# Substitutions in a minibinder against a DUF1499 domain-containing protein

The target, a DUF1499 domain-containing protein: MKKNSRLTWWIPALLYLAGCSSQAPSDLGLHDGRLAPCPGTPNCVGSEYPDSAEWVAPLNFSDPAPQAWARLQARVQAQGGQIESVSDIYMWATYRSKLLRFIDDVEFRLDAEQQRIQLRSASRLGYSDLGVNRERIEALRSTFATE

The starting minibinder, 63 residues long: QGFSPEQRAFLEEITDLIDELGLNDDELREAAKELLRVLGRPPPDENLQRVYDFIAEYRRRRQ

Here is the predicted structure of the unmutated complex.
């Protein structure tokens, strides 16, 4: 049985990064027709629950819902998001940090009746995101508003 | 005055990984920004510099 002490102690660190940063959280998706609430940490923002401290406004649109939905998908990709799953009413995308590959999850729910897109943007790890999730959403709001 | 024991242990493990990546000084500063996002409640003022200094001191102790 080979023993390599350098490999042994690196294996836990690599598994920690891959496991924590690559594991999809269990709160992804729609729960009773809505995106999950934020867990109360400043590294999550969401639109579904207006009374929360993590609240951000949904994306509004006035064009037909299929066109707005397609435009959002293009803007997410242009912003560097990787679309992991998309349906007619739900989208999940990931954003990865450049060097250490930490993952943020961004989710959208199309509400065609209200002509708005609900959203949630959250980091998988840590407590503070230094405002990154909120900044991402506000930048996306700006480019989503332009044709 | 800075990092908790859990944060210190995490920074030491991730610094060893950073060393395997062979980052130059500019990349190390960018990595420190990424680490601030996951360290939890950051210390006040100069938090980025504190992460960078921790990494640099830890690397020196390992020489």

The site on the target included a loop of Lys98, Leu99 and Leu100, flanked by the strand residues Ser97, Arg101 and Phe102. It also took in a loop from Leu125 to Leu130, the helical Val132, and the loop residues Tyr16, Leu17 and Cys20.

All structures and outcomes here were computed, not measured in experiments. Each variant was made from, and compared with, the best design up to that point, called the baseline.

## Ile14Gln

The Ile14Gln variant was predicted to bind far more strongly than the starting design. The start could not be placed reliably on the target, whereas this variant could, with Gln14 in binder helix 1 lying against target Phe102. Glutamine can rest its methylenes on a ring while leaving its amide in water, which may have suited this spot, though there were no earlier contacts to compare. This variant became the baseline.

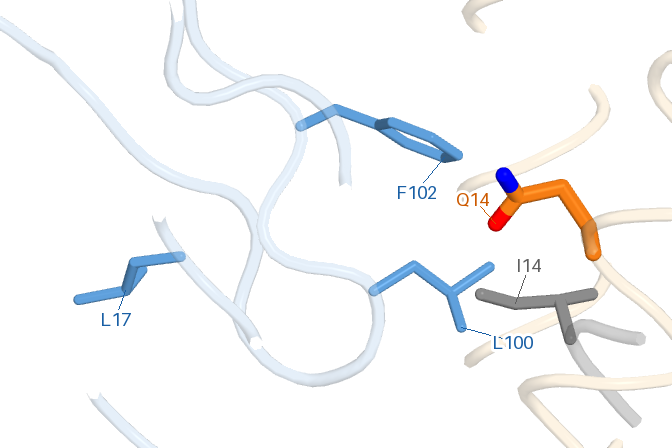
Ile14Gln, with the old side chain in gray, the new one in orange, and target Leu17, Leu100 and Phe102 in blue. These views use one predicted model apiece and draw its polar contacts as dashes; the description keeps to bonds found in a majority of the models.

## Phe10Asn

For predicted binding, Phe10Asn was highly unfavorable. Phe10, in binder helix 1, had packed against target Phe102, and with asparagine there the model found no dependable binding mode. A small polar amide probably could not replace the broad nonpolar contact between two rings. Phe10 was kept.

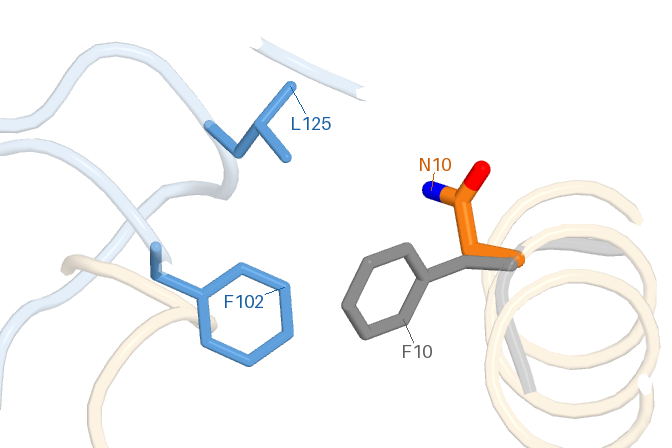
Phe10Asn laid onto the baseline pose, with target Phe102 and Leu125.

## Ala31Gly/Glu34Asp

Predicted affinity after Ala31Gly/Glu34Asp was greatly reduced. In binder helix 2, Ala31 had sat against target Leu99 and Leu100. Binder Glu34 had hydrogen-bonded to target Ser97 and the backbone of Lys98, Leu99 and Leu100, while also touching Phe102.

The variant had no reliable placement and was dropped. Aspartate, a methylene shorter, may not have reached the loop, while glycine removes a methyl group and tends to loosen helices. Either could have been responsible.

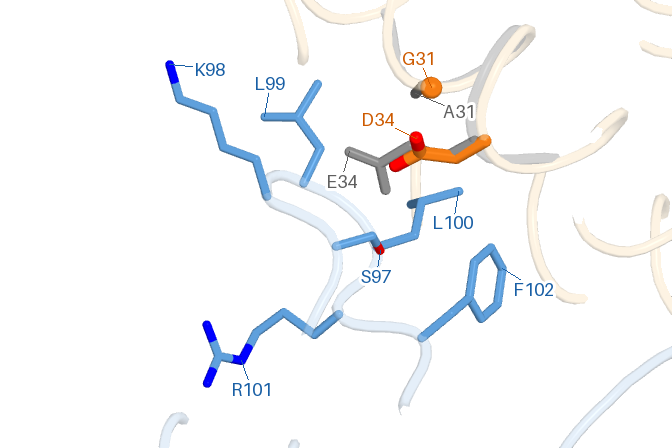
Ala31Gly/Glu34Asp laid onto the baseline pose, with target Ser97 through Phe102.

## Glu13Ile/Leu35Ile

Compared with the baseline, Glu13Ile/Leu35Ile had much higher modelled affinity. Position 13, in binder helix 1, made no persistent target contact before or after. In helix 2, Ile35 met target Leu100 and Phe102 just as leucine had, while binder Leu17 gained a contact with target Leu100. The helices may have settled more snugly against the loop, but neither substitution could be credited alone. Both were carried forward.

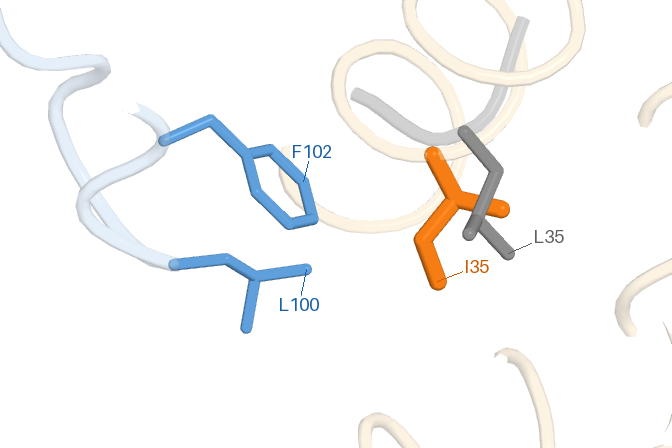
Leu35Ile, with target Leu100 and Phe102.

## Glu27Trp/Val38Asp

Once Glu27Trp/Val38Asp was made, the predicted interaction was severely undermined. In binder helix 2, Glu27 had only grazed target Leu99, whereas Val38 had rested on target Phe102 and Leu125. No convincing complex remained, and the pair was discarded. Stripping water from a carboxylate to set it against nonpolar residues is costly, which makes Asp38 a plausible cause, though the bulky tryptophan may have contributed.

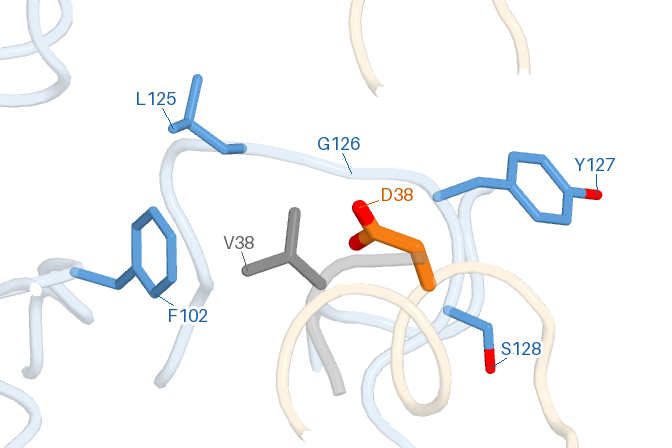
Val38Asp laid onto the baseline pose, with target Phe102 and Leu125 through Ser128.

## Glu34Met

With Glu34Met in the binder, computed binding went down sharply, and the variant could not be docked with confidence. Methionine has roughly glutamate's reach but cannot reproduce its hydrogen bonds to target Ser97 and the loop backbone. Length alone was apparently not enough, and Glu34 stayed.

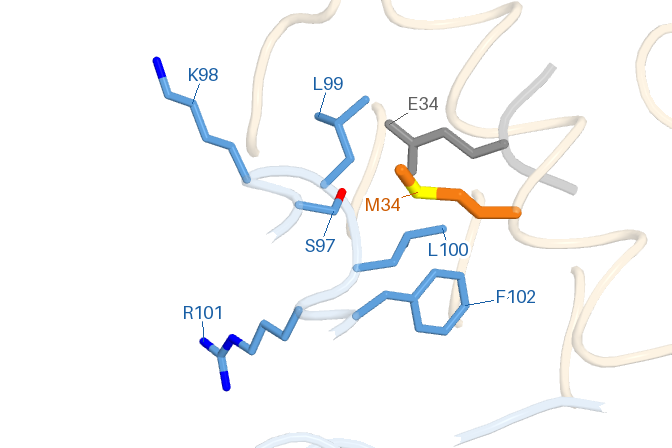
Glu34Met, with target Ser97 through Phe102.

## Ala31Ile/Arg37Leu

The Ala31Ile/Arg37Leu variant was expected to bind far more weakly than the baseline. Arg37, in binder helix 2, had formed a salt bridge with target Asp104 and lain against Asp129 and Val132, close to the like charge of target Arg136. The variant lacked a trustworthy pose and was set aside. Isoleucine may have crowded target Leu99 and Leu100 where alanine had fitted, but this comparison could not separate that from the loss of arginine.

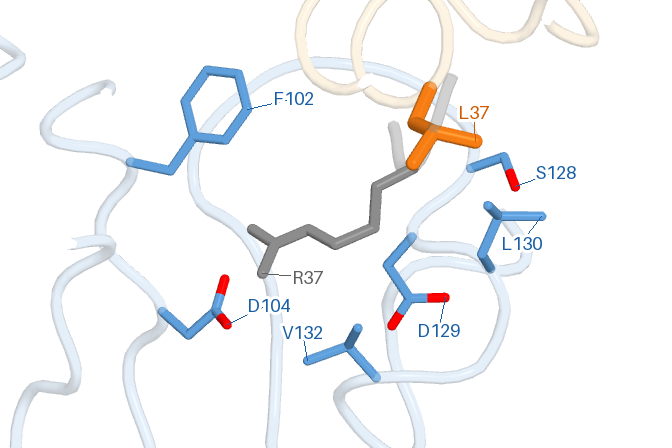
Arg37Leu, with target Phe102, Asp104, Ser128 through Leu130, and Val132.

## Arg37Phe

Arg37Phe was strongly unfavorable for modelled binding. The new ring contacted target Leu130 and Val132, but the salt bridge to Asp104 and the packing on Asp129 were gone. A rigid, wide ring may have fitted this surface less well than a flexible chain, although the contacts did not show which difference mattered. The baseline stood.

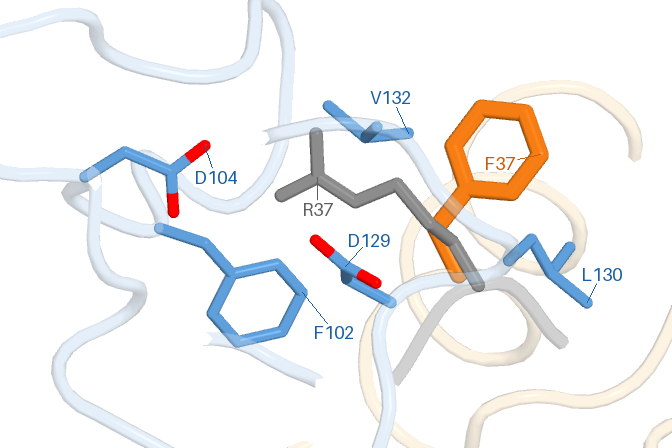
Arg37Phe, with target Phe102, Asp104, Asp129, Leu130 and Val132.

## Glu34Val

Computed affinity after Glu34Val fell steeply, and no well-defined complex emerged. Valine is short and nonpolar, so it presumably left target Ser97 and the loop backbone without their hydrogen-bond partner. It was not retained.

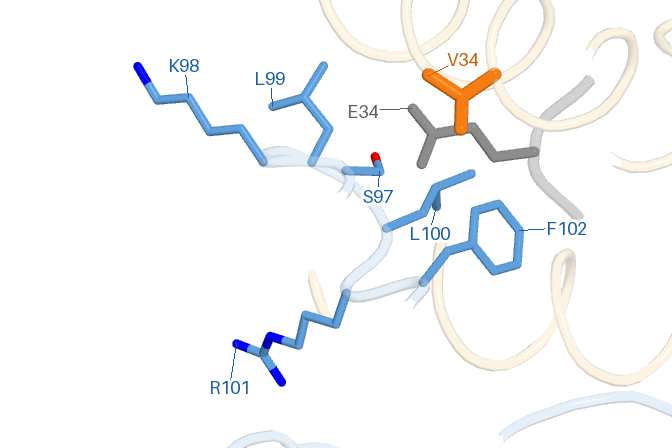
Glu34Val, with target Ser97 through Phe102.

## Leu17Arg

Relative to the baseline, the Leu17Arg variant had higher predicted affinity. Leu17, in binder helix 1, had leaned on target Leu100. Arginine kept that contact and added a hydrogen bond to the same residue's backbone. Its aliphatic stem seemed to do leucine's job while its tip reached a polar partner. This variant became the baseline.

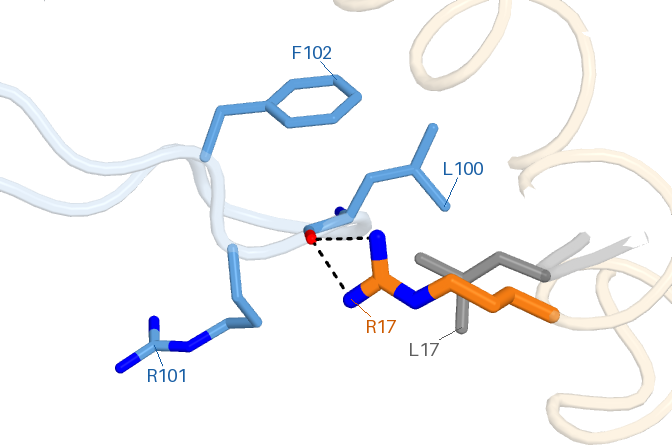
Binder Leu17Arg, with target Leu100, Arg101 and Phe102.

## Arg37Asn

Once Arg37Asn was introduced, the modelled interaction weakened. In this baseline, binder Arg37 lay along target Asp129, Leu130 and Val132 without its earlier salt bridge. Asparagine only brushed those residues and target Ser128, suggesting that it offered too little nonpolar bulk. It was rejected.

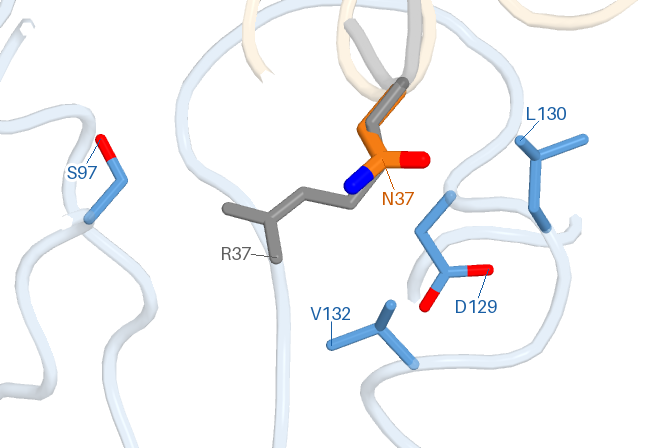
Arg37Asn, with target Ser97, Asp129, Leu130 and Val132.

## Glu34Pro/Val38Glu

With Glu34Pro/Val38Glu in place, predicted binding dropped far below the baseline's. The binder had no settled position on the target, and neither substitution was kept. Proline removed the carboxylate that had held the target loop and may have distorted helix 2. Glu38 put a charge where valine had met target Phe102 and Leu125, so both were plausible causes.

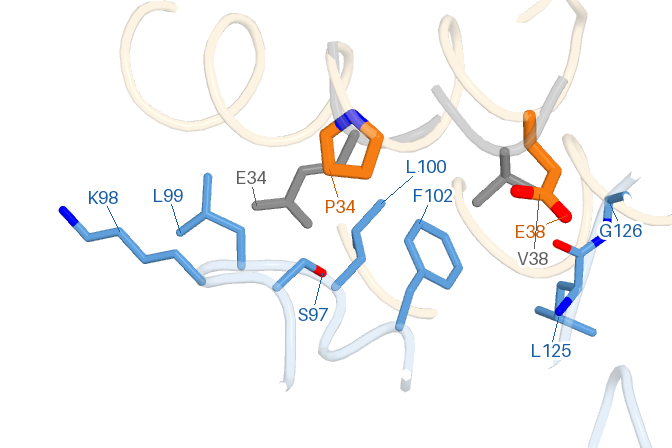
Glu34Pro/Val38Glu laid onto the baseline pose, with target Ser97 through Leu100, Phe102, Leu125 and Gly126.

## Ala31Leu

The Ala31Leu variant was computed to bind much more weakly. It gave no credible pose, and binder Ala31 stayed. Target Leu99 and Leu100 probably left room for little more than a methyl group, so extra hydrophobic bulk would have pushed the partners apart.

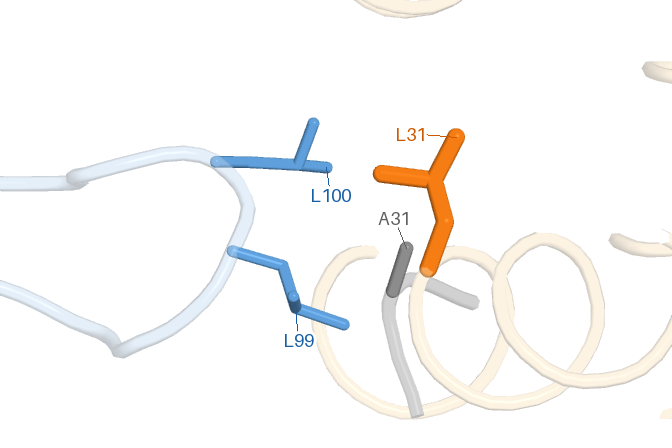
Ala31Leu laid onto the baseline pose, with target Leu99 and Leu100.

## Ile18Lys/Glu27Asn

In the predictions, Ile18Lys/Glu27Asn was very unfavorable. Ile18, in binder helix 1, had lightly touched target Leu100, whereas lysine made no lasting contact. Binder Asn27 sat more fully against target Leu99 than glutamate had, but binder Arg17 lost its packing on target Leu100. Helix 1 may have shifted, though these modest changes did not fully explain so large a loss. The pair was dropped.

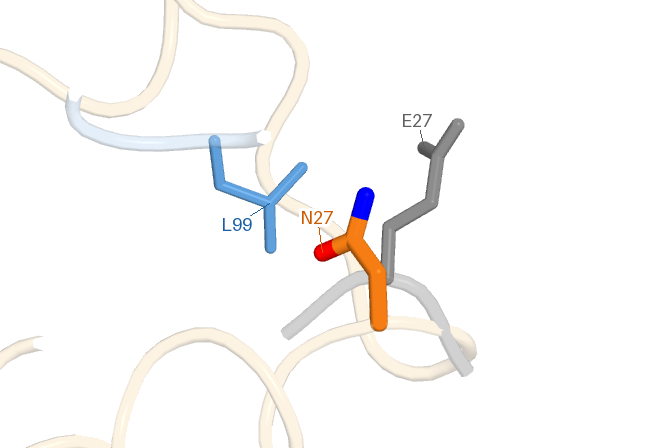
Glu27Asn, with target Leu99.

## Arg37Leu/Pro44Thr

Expected affinity after Arg37Leu/Pro44Thr improved. Binder Leu37 covered target Asp129, Leu130 and Val132 as arginine had, while position 44, in a binder loop, had no consistent target contact either way. Aliphatic packing thus seemed sufficient at position 37, although the gain could not be assigned to one substitution. The result also pointed to Ile31 as the likelier problem in Ala31Ile/Arg37Leu. Leu37 and Thr44 both entered the baseline.

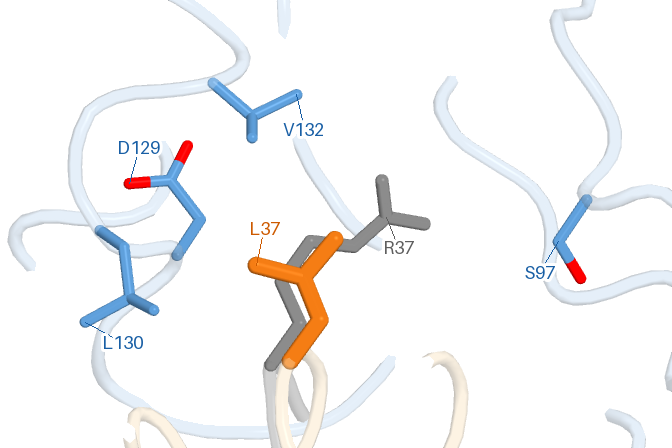
Arg37Leu, with target Ser97, Asp129, Leu130 and Val132.

## Glu34Ile

With Glu34Ile, modelled binding went down drastically, and the binder's placement became uncertain. Like methionine and valine, isoleucine could not supply glutamate's hydrogen bonds to target Ser97 and the loop backbone, which probably explained the loss. Glu34 was retained.

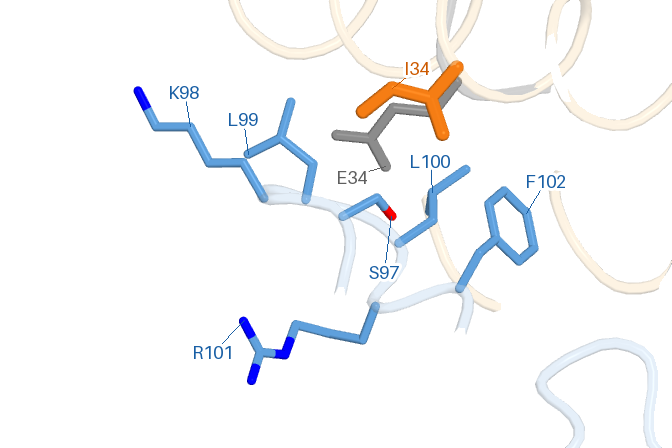
Glu34Ile laid onto the baseline pose, with target Ser97 through Phe102.

## The resulting design and the target's preferences

The best design carried Glu13Ile/Ile14Gln/Leu17Arg/Leu35Ile/Arg37Leu/Pro44Thr. It had a confidently modelled interface and was predicted to bind far better than the start.

Its sequence: QGFSPEQRAFLEIQTDRIDELGLNDDELREAAKEILLVLGRPPTDENLQRVYDFIAEYRRRRQ

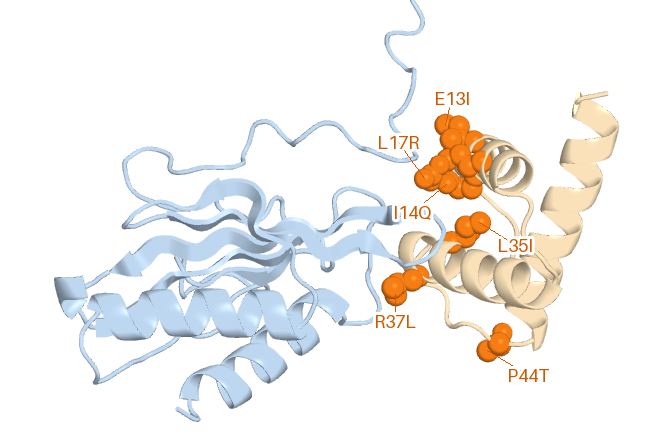
The whole final complex, with the target in pale blue, the binder in pale orange, and side chains that differ from the start as orange spheres.

The predictions favored glutamate at binder position 34, hydrogen-bonded to target Ser97 and the backbone of Lys98 through Leu100, with close packing around it. On binder helix 2, that meant a small alanine at 31 against target Leu99 and Leu100, isoleucine at 35 against Leu100 and Phe102, and valine at 38 against Phe102 and Leu125. Position 37 suited an aliphatic chain across target Asp129, Leu130 and Val132.

On binder helix 1, the favored design set aromatic Phe10 against target Phe102 and Leu125, and Gln14 against Phe102. Binder Arg17 both packed and hydrogen-bonded at target Leu100, and binder Ile13 touched target Leu17 in the final model.

The predictions disfavored nonpolar replacements for Glu34, bulk at 31, asparagine at 10, and phenylalanine or asparagine at 37. Acidic residues at 38 and the pairs Ala31Gly/Glu34Asp and Ile18Lys/Glu27Asn also looked best avoided, although those substitutions were never tested singly.